# Designing a minibinder for a Cyclospora cayetanensis bis(5-adenosyl)-triphosphatase-like protein

Target sequence: MKQSILNHLSRWLCTSAPQEDFMFGPWKIPAREVFFMSPLSYATVNLKPVLPGHTLVIPRRNVEKLSELTSEEIADLFTAVQSVGELVRRMHNRQGLTVSVQDGAEAGQTVPHVHVHVLPRSSSDFKRNDEVYEAIDATDMNRESHSGPDCEERPPRTSEEMAQEADALRVFGQKLILENAATLDAP

Starting binder: MLTLEEYYEMLDLLEKIAKKPSPDIYERTKAFKAEIEKVEDEAEAKKRISAFLAEMIDELQAQ

In silico complex, binder last:
Amino acid sequence: MKQSILNHLSRWLCTSAPQEDFMFGPWKIPAREVFFMSPLSYATVNLKPVLPGHTLVIPRRNVEKLSELTSEEIADLFTAVQSVGELVRRMHNRQGLTVSVQDGAEAGQTVPHVHVHVLPRSSSDFKRNDEVYEAIDATDMNRESHSGPDCEERPPRTSEEMAQEADALRVFGQKLILENAATLDAP
Amino acid sequence: MLTLEEYYEMLDLLEKIAKKPSPDIYERTKAFKAEIEKVEDEAEAKKRISAFLAEMIDELQAQ
């Protein structure tokens, strides 16, 4: 992992659940589901993940479109995406990453708040690579099963399951932090 | 998700990185490792290790 990413993750990873809930459009994200908090962004686990490790990175300010973000917010958001991406990719032992933004209702945005989908990927997790985008659309739009010929409806996860995943991400991130610190202090 | 063995590896890492800059955290980590070996329930051990690690990492970052 690149040292700058490790340094950023070390600085902003939550070591325990945050002290307060966050907003995602009109919805409240329980603090227990948040595992990463940069100065202008946060990351949360997904109610209906399309793949293991499917997470969201969200600017703290409630803005609907990418064009409404300041340069500082864009930089903070995508630096957080970079760190969160490395975290989930390593936790799930995956080689690839899908990063996706549905900017506007016309692109499938159903919650009117900028959010970046971050998914760890392997070479055969879907039959066709583009099926991941259809699955994201289905989850974001109506909380139904992802689209596809033999798509099976999936129930949303429980609050406890989501909190357990966020805690697992925090603990795994702590491991990466400790490993990095040990490398820096080696004689 | 993480195994108990992985949690113990994290305690070893914490002990190593704390030795020079944080003698207090170093000694507390050694004492915690000795006490946690006595806990037979795996889920309880993981819970206690997780809480201890979060506290110590917060203290290290506050220095």

Every structure and every shift in binding described here comes from computation, not measurement.

## Contacts with the target helix around V171 and L178

What happens when the starting binder takes L13A, S50V and I57E together?

Result: Predicted affinity falls sharply, and the candidate is dropped. Originally, binder L13 in helix 1 rests on target L178 and E179. In helix 3, S50 grazes target D167 and V171, while I57 lies against T15, Q174 and L178. The candidate cannot be placed reliably. A charge beside the nonpolar L178 may be costly, but the changes cannot be judged separately.

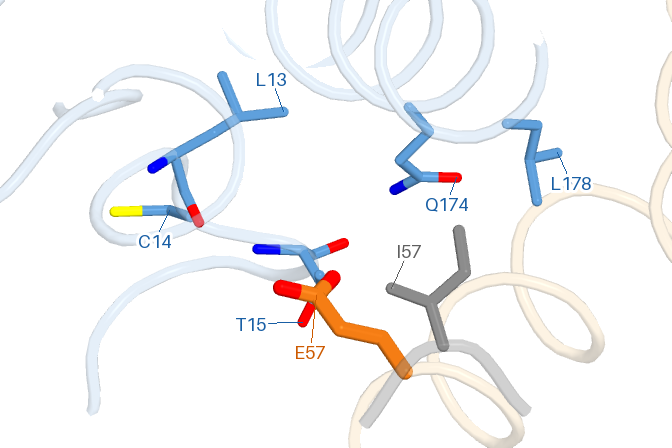
I57E overlaid on the earlier pose, with the old side chain gray, the new one orange, and target L13, C14, T15, Q174 and L178 blue. Each close-up shows one of several predicted models, with close polar atoms joined by dashes; some don't hold up in repeat predictions, and the text doesn't count them.

How does L14Y, in the binder's helix 1, fare?

Result: Predicted affinity falls steeply, so leucine stays. Binder L14 meets target L178, and with tyrosine no dependable binding arrangement emerges. The larger ring and its hydroxyl probably suit this leucine-to-leucine contact poorly.

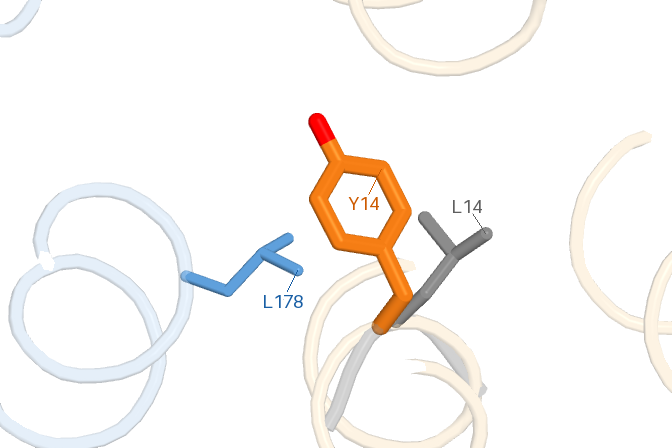
L14Y overlaid on the earlier pose, beside target L178.

What does L2Y do in the binder's opening loop?

Result: It brings a large fall in predicted affinity and is discarded. Binder L2 leans on target V171, whereas the candidate's position is uncertain. An aromatic ring may be too bulky here.

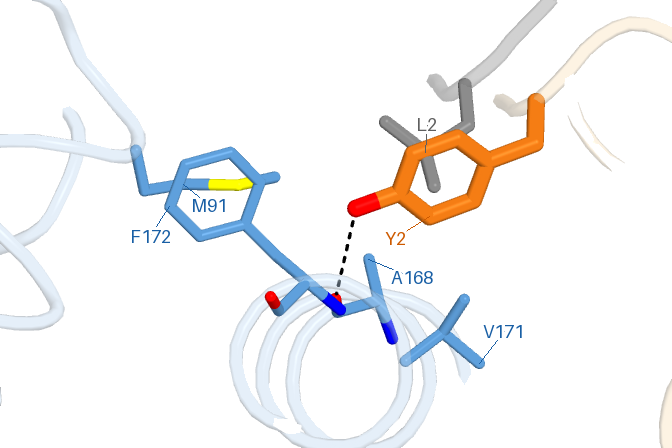
L2Y with target M91, A168, V171 and F172.

And L53H, in helix 3?

Result: Predicted affinity again falls far, leaving the starting binder as the best design so far. Binder L53 only brushes target Q174 and L178, yet histidine leaves no convincing complex. Such light contact does not explain so large a loss.

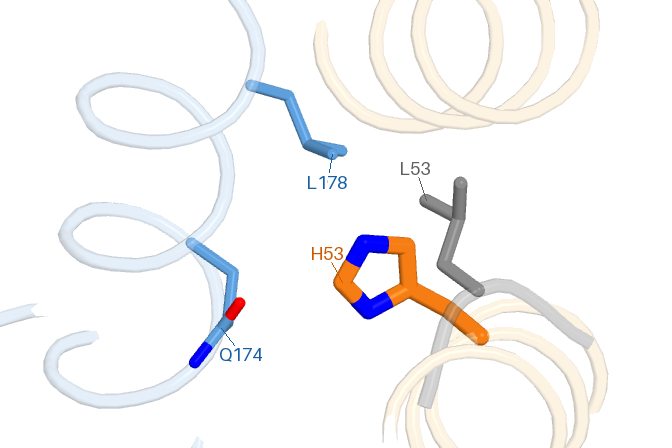
L53H with target Q174 and L178.

## The target's S10–T15 segment and the patch around A182

What follows from combining L13S, I36T and Q61R?

Result: Predicted affinity rises greatly, and this becomes the best design so far, with all three changes carried forward. Binder Q61 hydrogen-bonds to the backbone of target S10. R61 keeps that bond and also reaches the backbone of target L13, as suits a long side chain rich in hydrogen-bond donors. Binder S13 retains target L178 but gives up E179, while position 36 in helix 2 has no lasting contact before or after.

Elsewhere, binder K16 gains a hydrogen bond to the backbone of target A182, M1 leaves target A168, and L2 and M10 leave target V171. The new backbone bonds plausibly help, though no single change can take the credit.

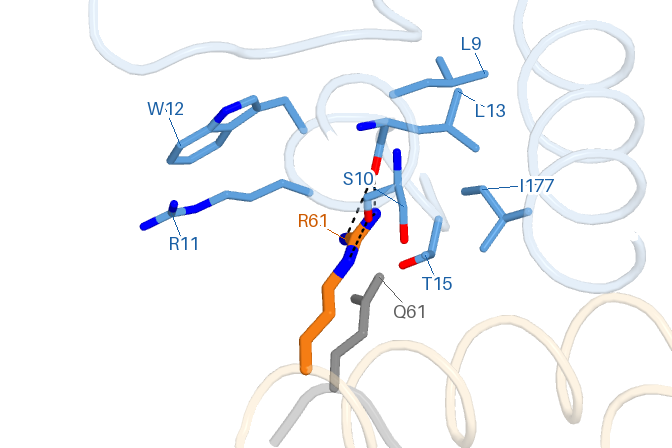
Q61R with target S10, R11, W12, L13 and T15.

Starting from this design, what do E6L, L14Y and D58E do?

Result: Predicted affinity falls heavily, and none is kept. Binder positions 6 and 14 still touch target K175 and L178, respectively. However, the longer E58 merely skims target T15, where D58 both packed and hydrogen-bonded. Binder L2 trades target K175 for A168 and V171, M10 trades L178 for V171, and K16 loses its bond to A182. The lost bonds may matter, and L14Y was already harmful alone.

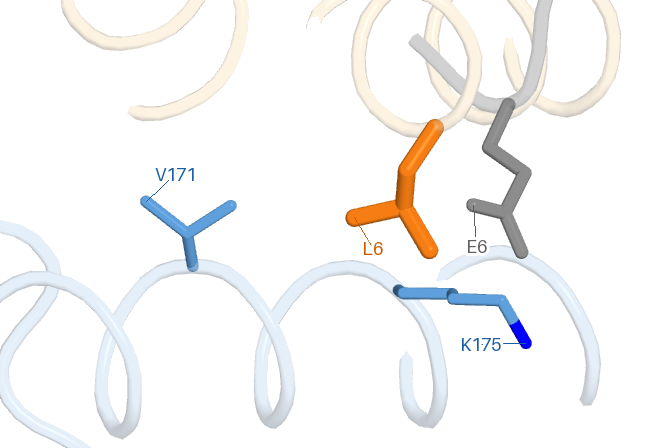
E6L with target V171 and K175.

How does the binder respond to S13I, I17Y and D58H?

Result: The candidate is set aside after a steep fall in predicted affinity. In the best design so far, S13 touches target L178, I17 covers A181 and A182, and D58 bonds to T15. No trustworthy arrangement is found afterward. Tyrosine might crowd the alanine patch, or histidine might forfeit the T15 bond.

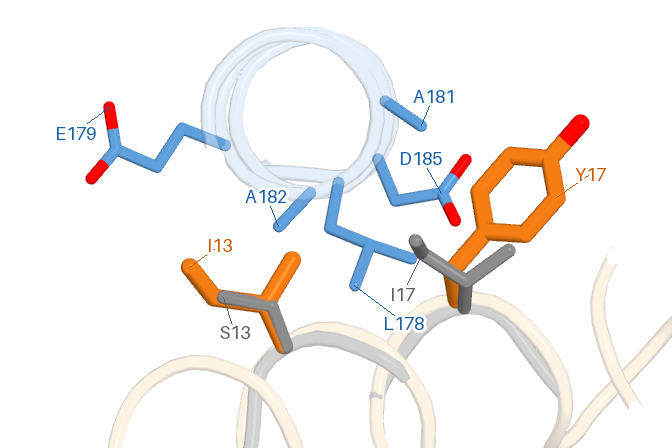
I17Y and S13I overlaid on the earlier pose, near target L178, E179, A181, A182 and D185.

What about S13N, L53K and A54G?

Result: Predicted affinity falls by a wide margin, so these changes go no further. Beforehand, binder S13 meets target L178, L53 grazes Q174 and L178, and A54 sits against T15. The candidate's own contacts are uncertain. Glycine removes a packing methyl group and tends to loosen helices, while lysine brings charge near a leucine, so either could contribute.

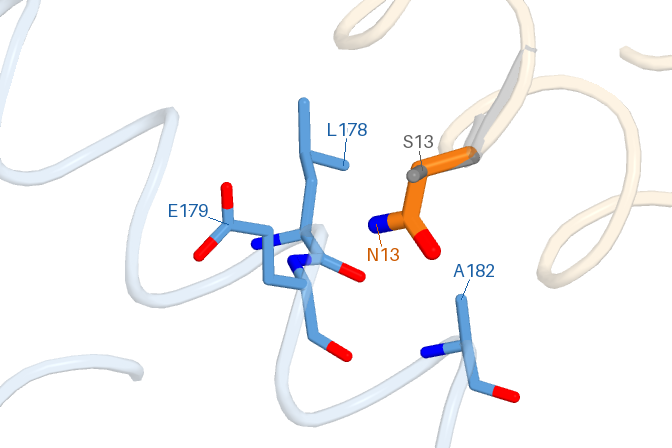
S13N overlaid on the earlier pose, near target L178, E179 and A182.

What does A54S do on its own?

Result: Predicted affinity falls sharply, and alanine remains. Serine preserves the packing on target T15 and adds a hydrogen bond to its backbone, while binder L2 regains target V171. These contacts do not account for the loss, but they show that an extra hydrogen bond need not improve a design.

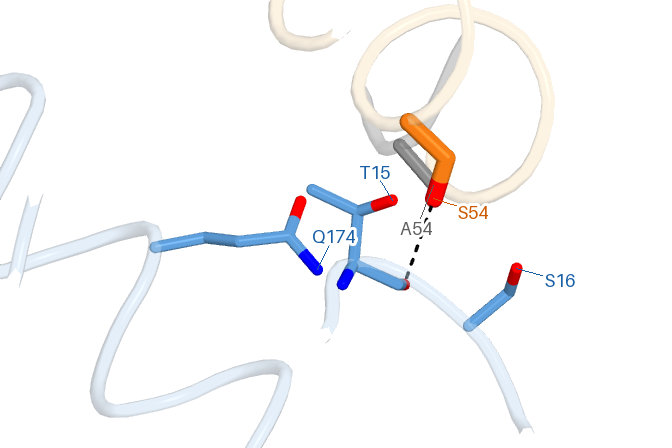
A54S with target T15, S16 and Q174.

## The binder's opening loop and helix 1

Where does T3S take the prediction?

Result: Predicted affinity is essentially unchanged, and T3 is retained. Neither threonine nor serine makes steady contact with the target from this loop position, which probably explains the indifference.

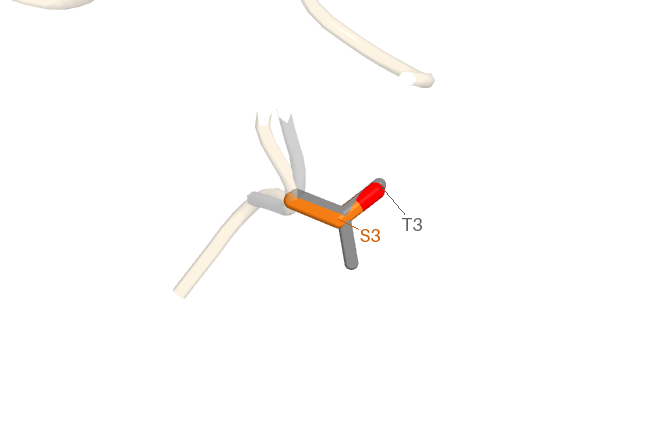
T3S, with no target residue close enough to draw.

How do L2I, M10I and I17A act together?

Result: Predicted affinity falls, and the candidate is passed over. Binder position 2 moves from target K175 to A168 and V171. M10 spans target Q174, K175 and L178, but I10 reaches only K175. A17 still touches target A181 and A182. Meanwhile, binder S13 picks up target E179, K16 loses its A182 bond, and D58 stops packing on T15. Shorter side chains at 10 and 17 may cover the target helix less fully, although neither is tested alone.

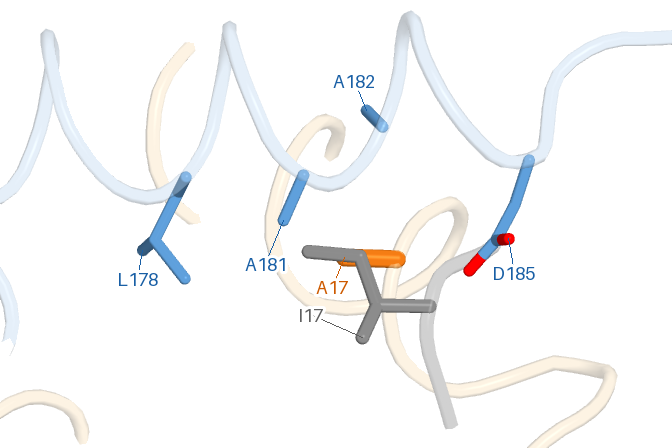
I17A with target L178, A181, A182 and D185.

## Around target Q174

What comes of A54Q, I57N and R61Y, all in helix 3?

Result: There is a large fall in predicted affinity, and the best design so far stands. Binder A54 and I57 normally press on target T15, with I57 also meeting Q174 and L178, while R61 bonds to the backbone of target S10 and L13. The candidate has no reliable placement. Polar amides may spoil the packing, and tyrosine is unlikely to reproduce arginine's bonds.

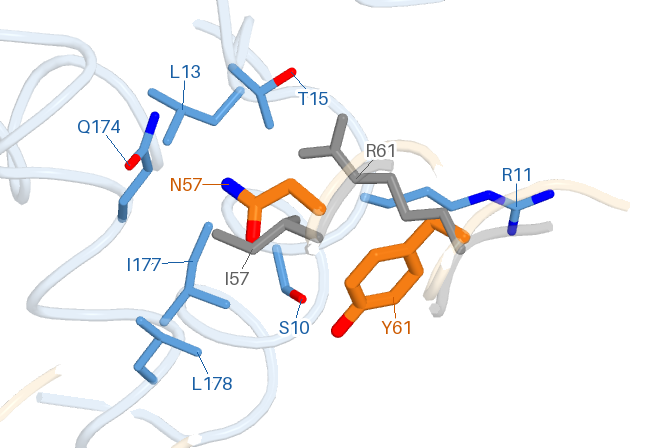
R61Y and I57N overlaid on the earlier pose, near target S10, L13, T15, Q174 and L178.

What is the effect of S50N?

Result: Predicted affinity stays about level, so serine is kept. Binder S50 lightly touches target V171 and Q174. Asparagine does likewise and also brushes D167, while binder L2 recovers target V171. Either small polar side chain seems acceptable.

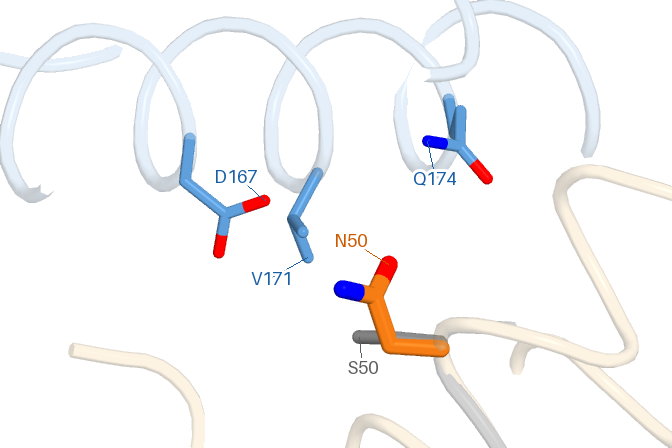
S50N with target D167, V171 and Q174.

How does a candidate with L2F, M10Y and S50P compare?

Result: Predicted affinity falls a long way, and all three changes are dropped. Before them, binder L2 rests on target K175, M10 lies across Q174, K175 and L178, and S50 skims V171 and Q174. Afterward, the complex is too uncertain to read. The rings may crowd the target helix, and proline could distort binder helix 3.

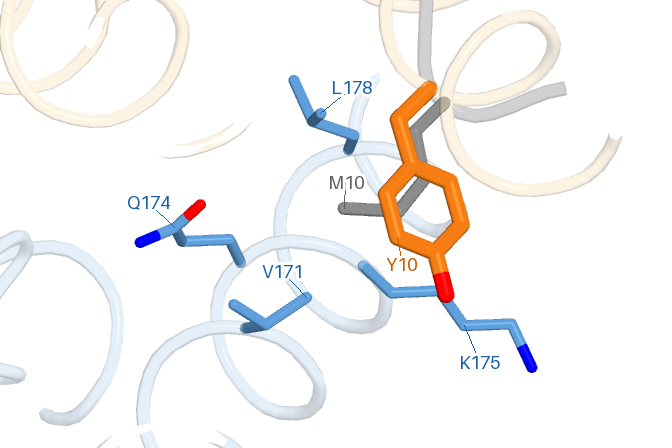
M10Y with target V171, Q174, K175 and L178.

What happens with L53N?

Result: Predicted affinity rises, and the change is kept. Where binder L53 only grazed target Q174 and L178, asparagine hydrogen-bonds to Q174. The backbone of binder S50 also bonds to Q174, R61 adds a bond to the backbone of target R11, and L2 gains target F172. Binder D58 loses its packing on T15 but holds its hydrogen bond. A compact, neutral amide may pair with Q174 in a way that the earlier histidine and lysine cannot.

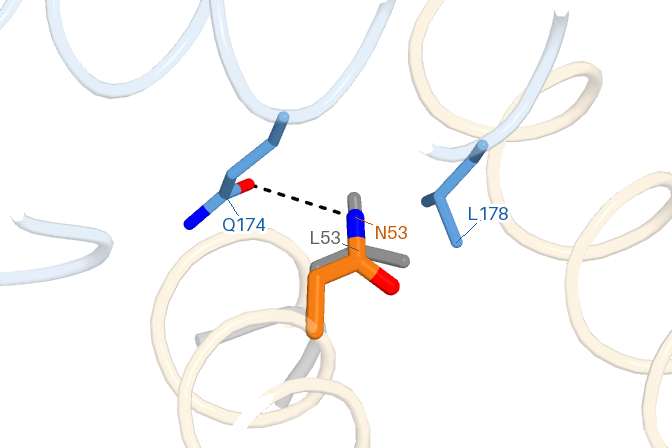
L53N with target Q174 and L178.

## The whole interface

The best design overall carries L13S, I36T, L53N and Q61R, and its predicted affinity is far above that of the starting binder, with a confidently modelled interface.

Final binder: MLTLEEYYEMLDSLEKIAKKPSPDIYERTKAFKAETEKVEDEAEAKKRISAFNAEMIDELRAQ

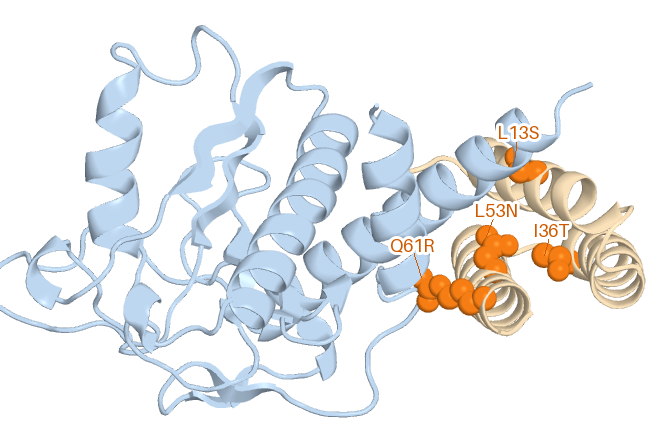
The final complex, with the target pale blue, the binder pale orange, and side chains that differ from the start as orange spheres.

The predictions favor a largely nonpolar binder face along the target helix: L2 on target F172 and K175, Y7 on V171, M10, L14 and I57 around L178, and I17 on A181 and A182. A small serine suffices at binder position 13.

They also favor well-placed polar groups on helix 3: asparagine at 53 for target Q174, aspartate at 58 for T15, and arginine at 61 for the backbone of target S10, R11 and L13. Of these, only asparagine's benefit is shown in isolation. Alanine is preferred at binder position 54, against T15, while positions 3 and 50 tolerate the mild polar swaps tried.

The clearest things to avoid are tyrosine at binder position 2 or 14, histidine at 53 and serine at 54, each of which alone sharply lowers predicted affinity. Combined changes also argue, less firmly, against aromatic rings at 10 or 17, proline at 50, polar or charged residues at 57, and replacing D58 or R61.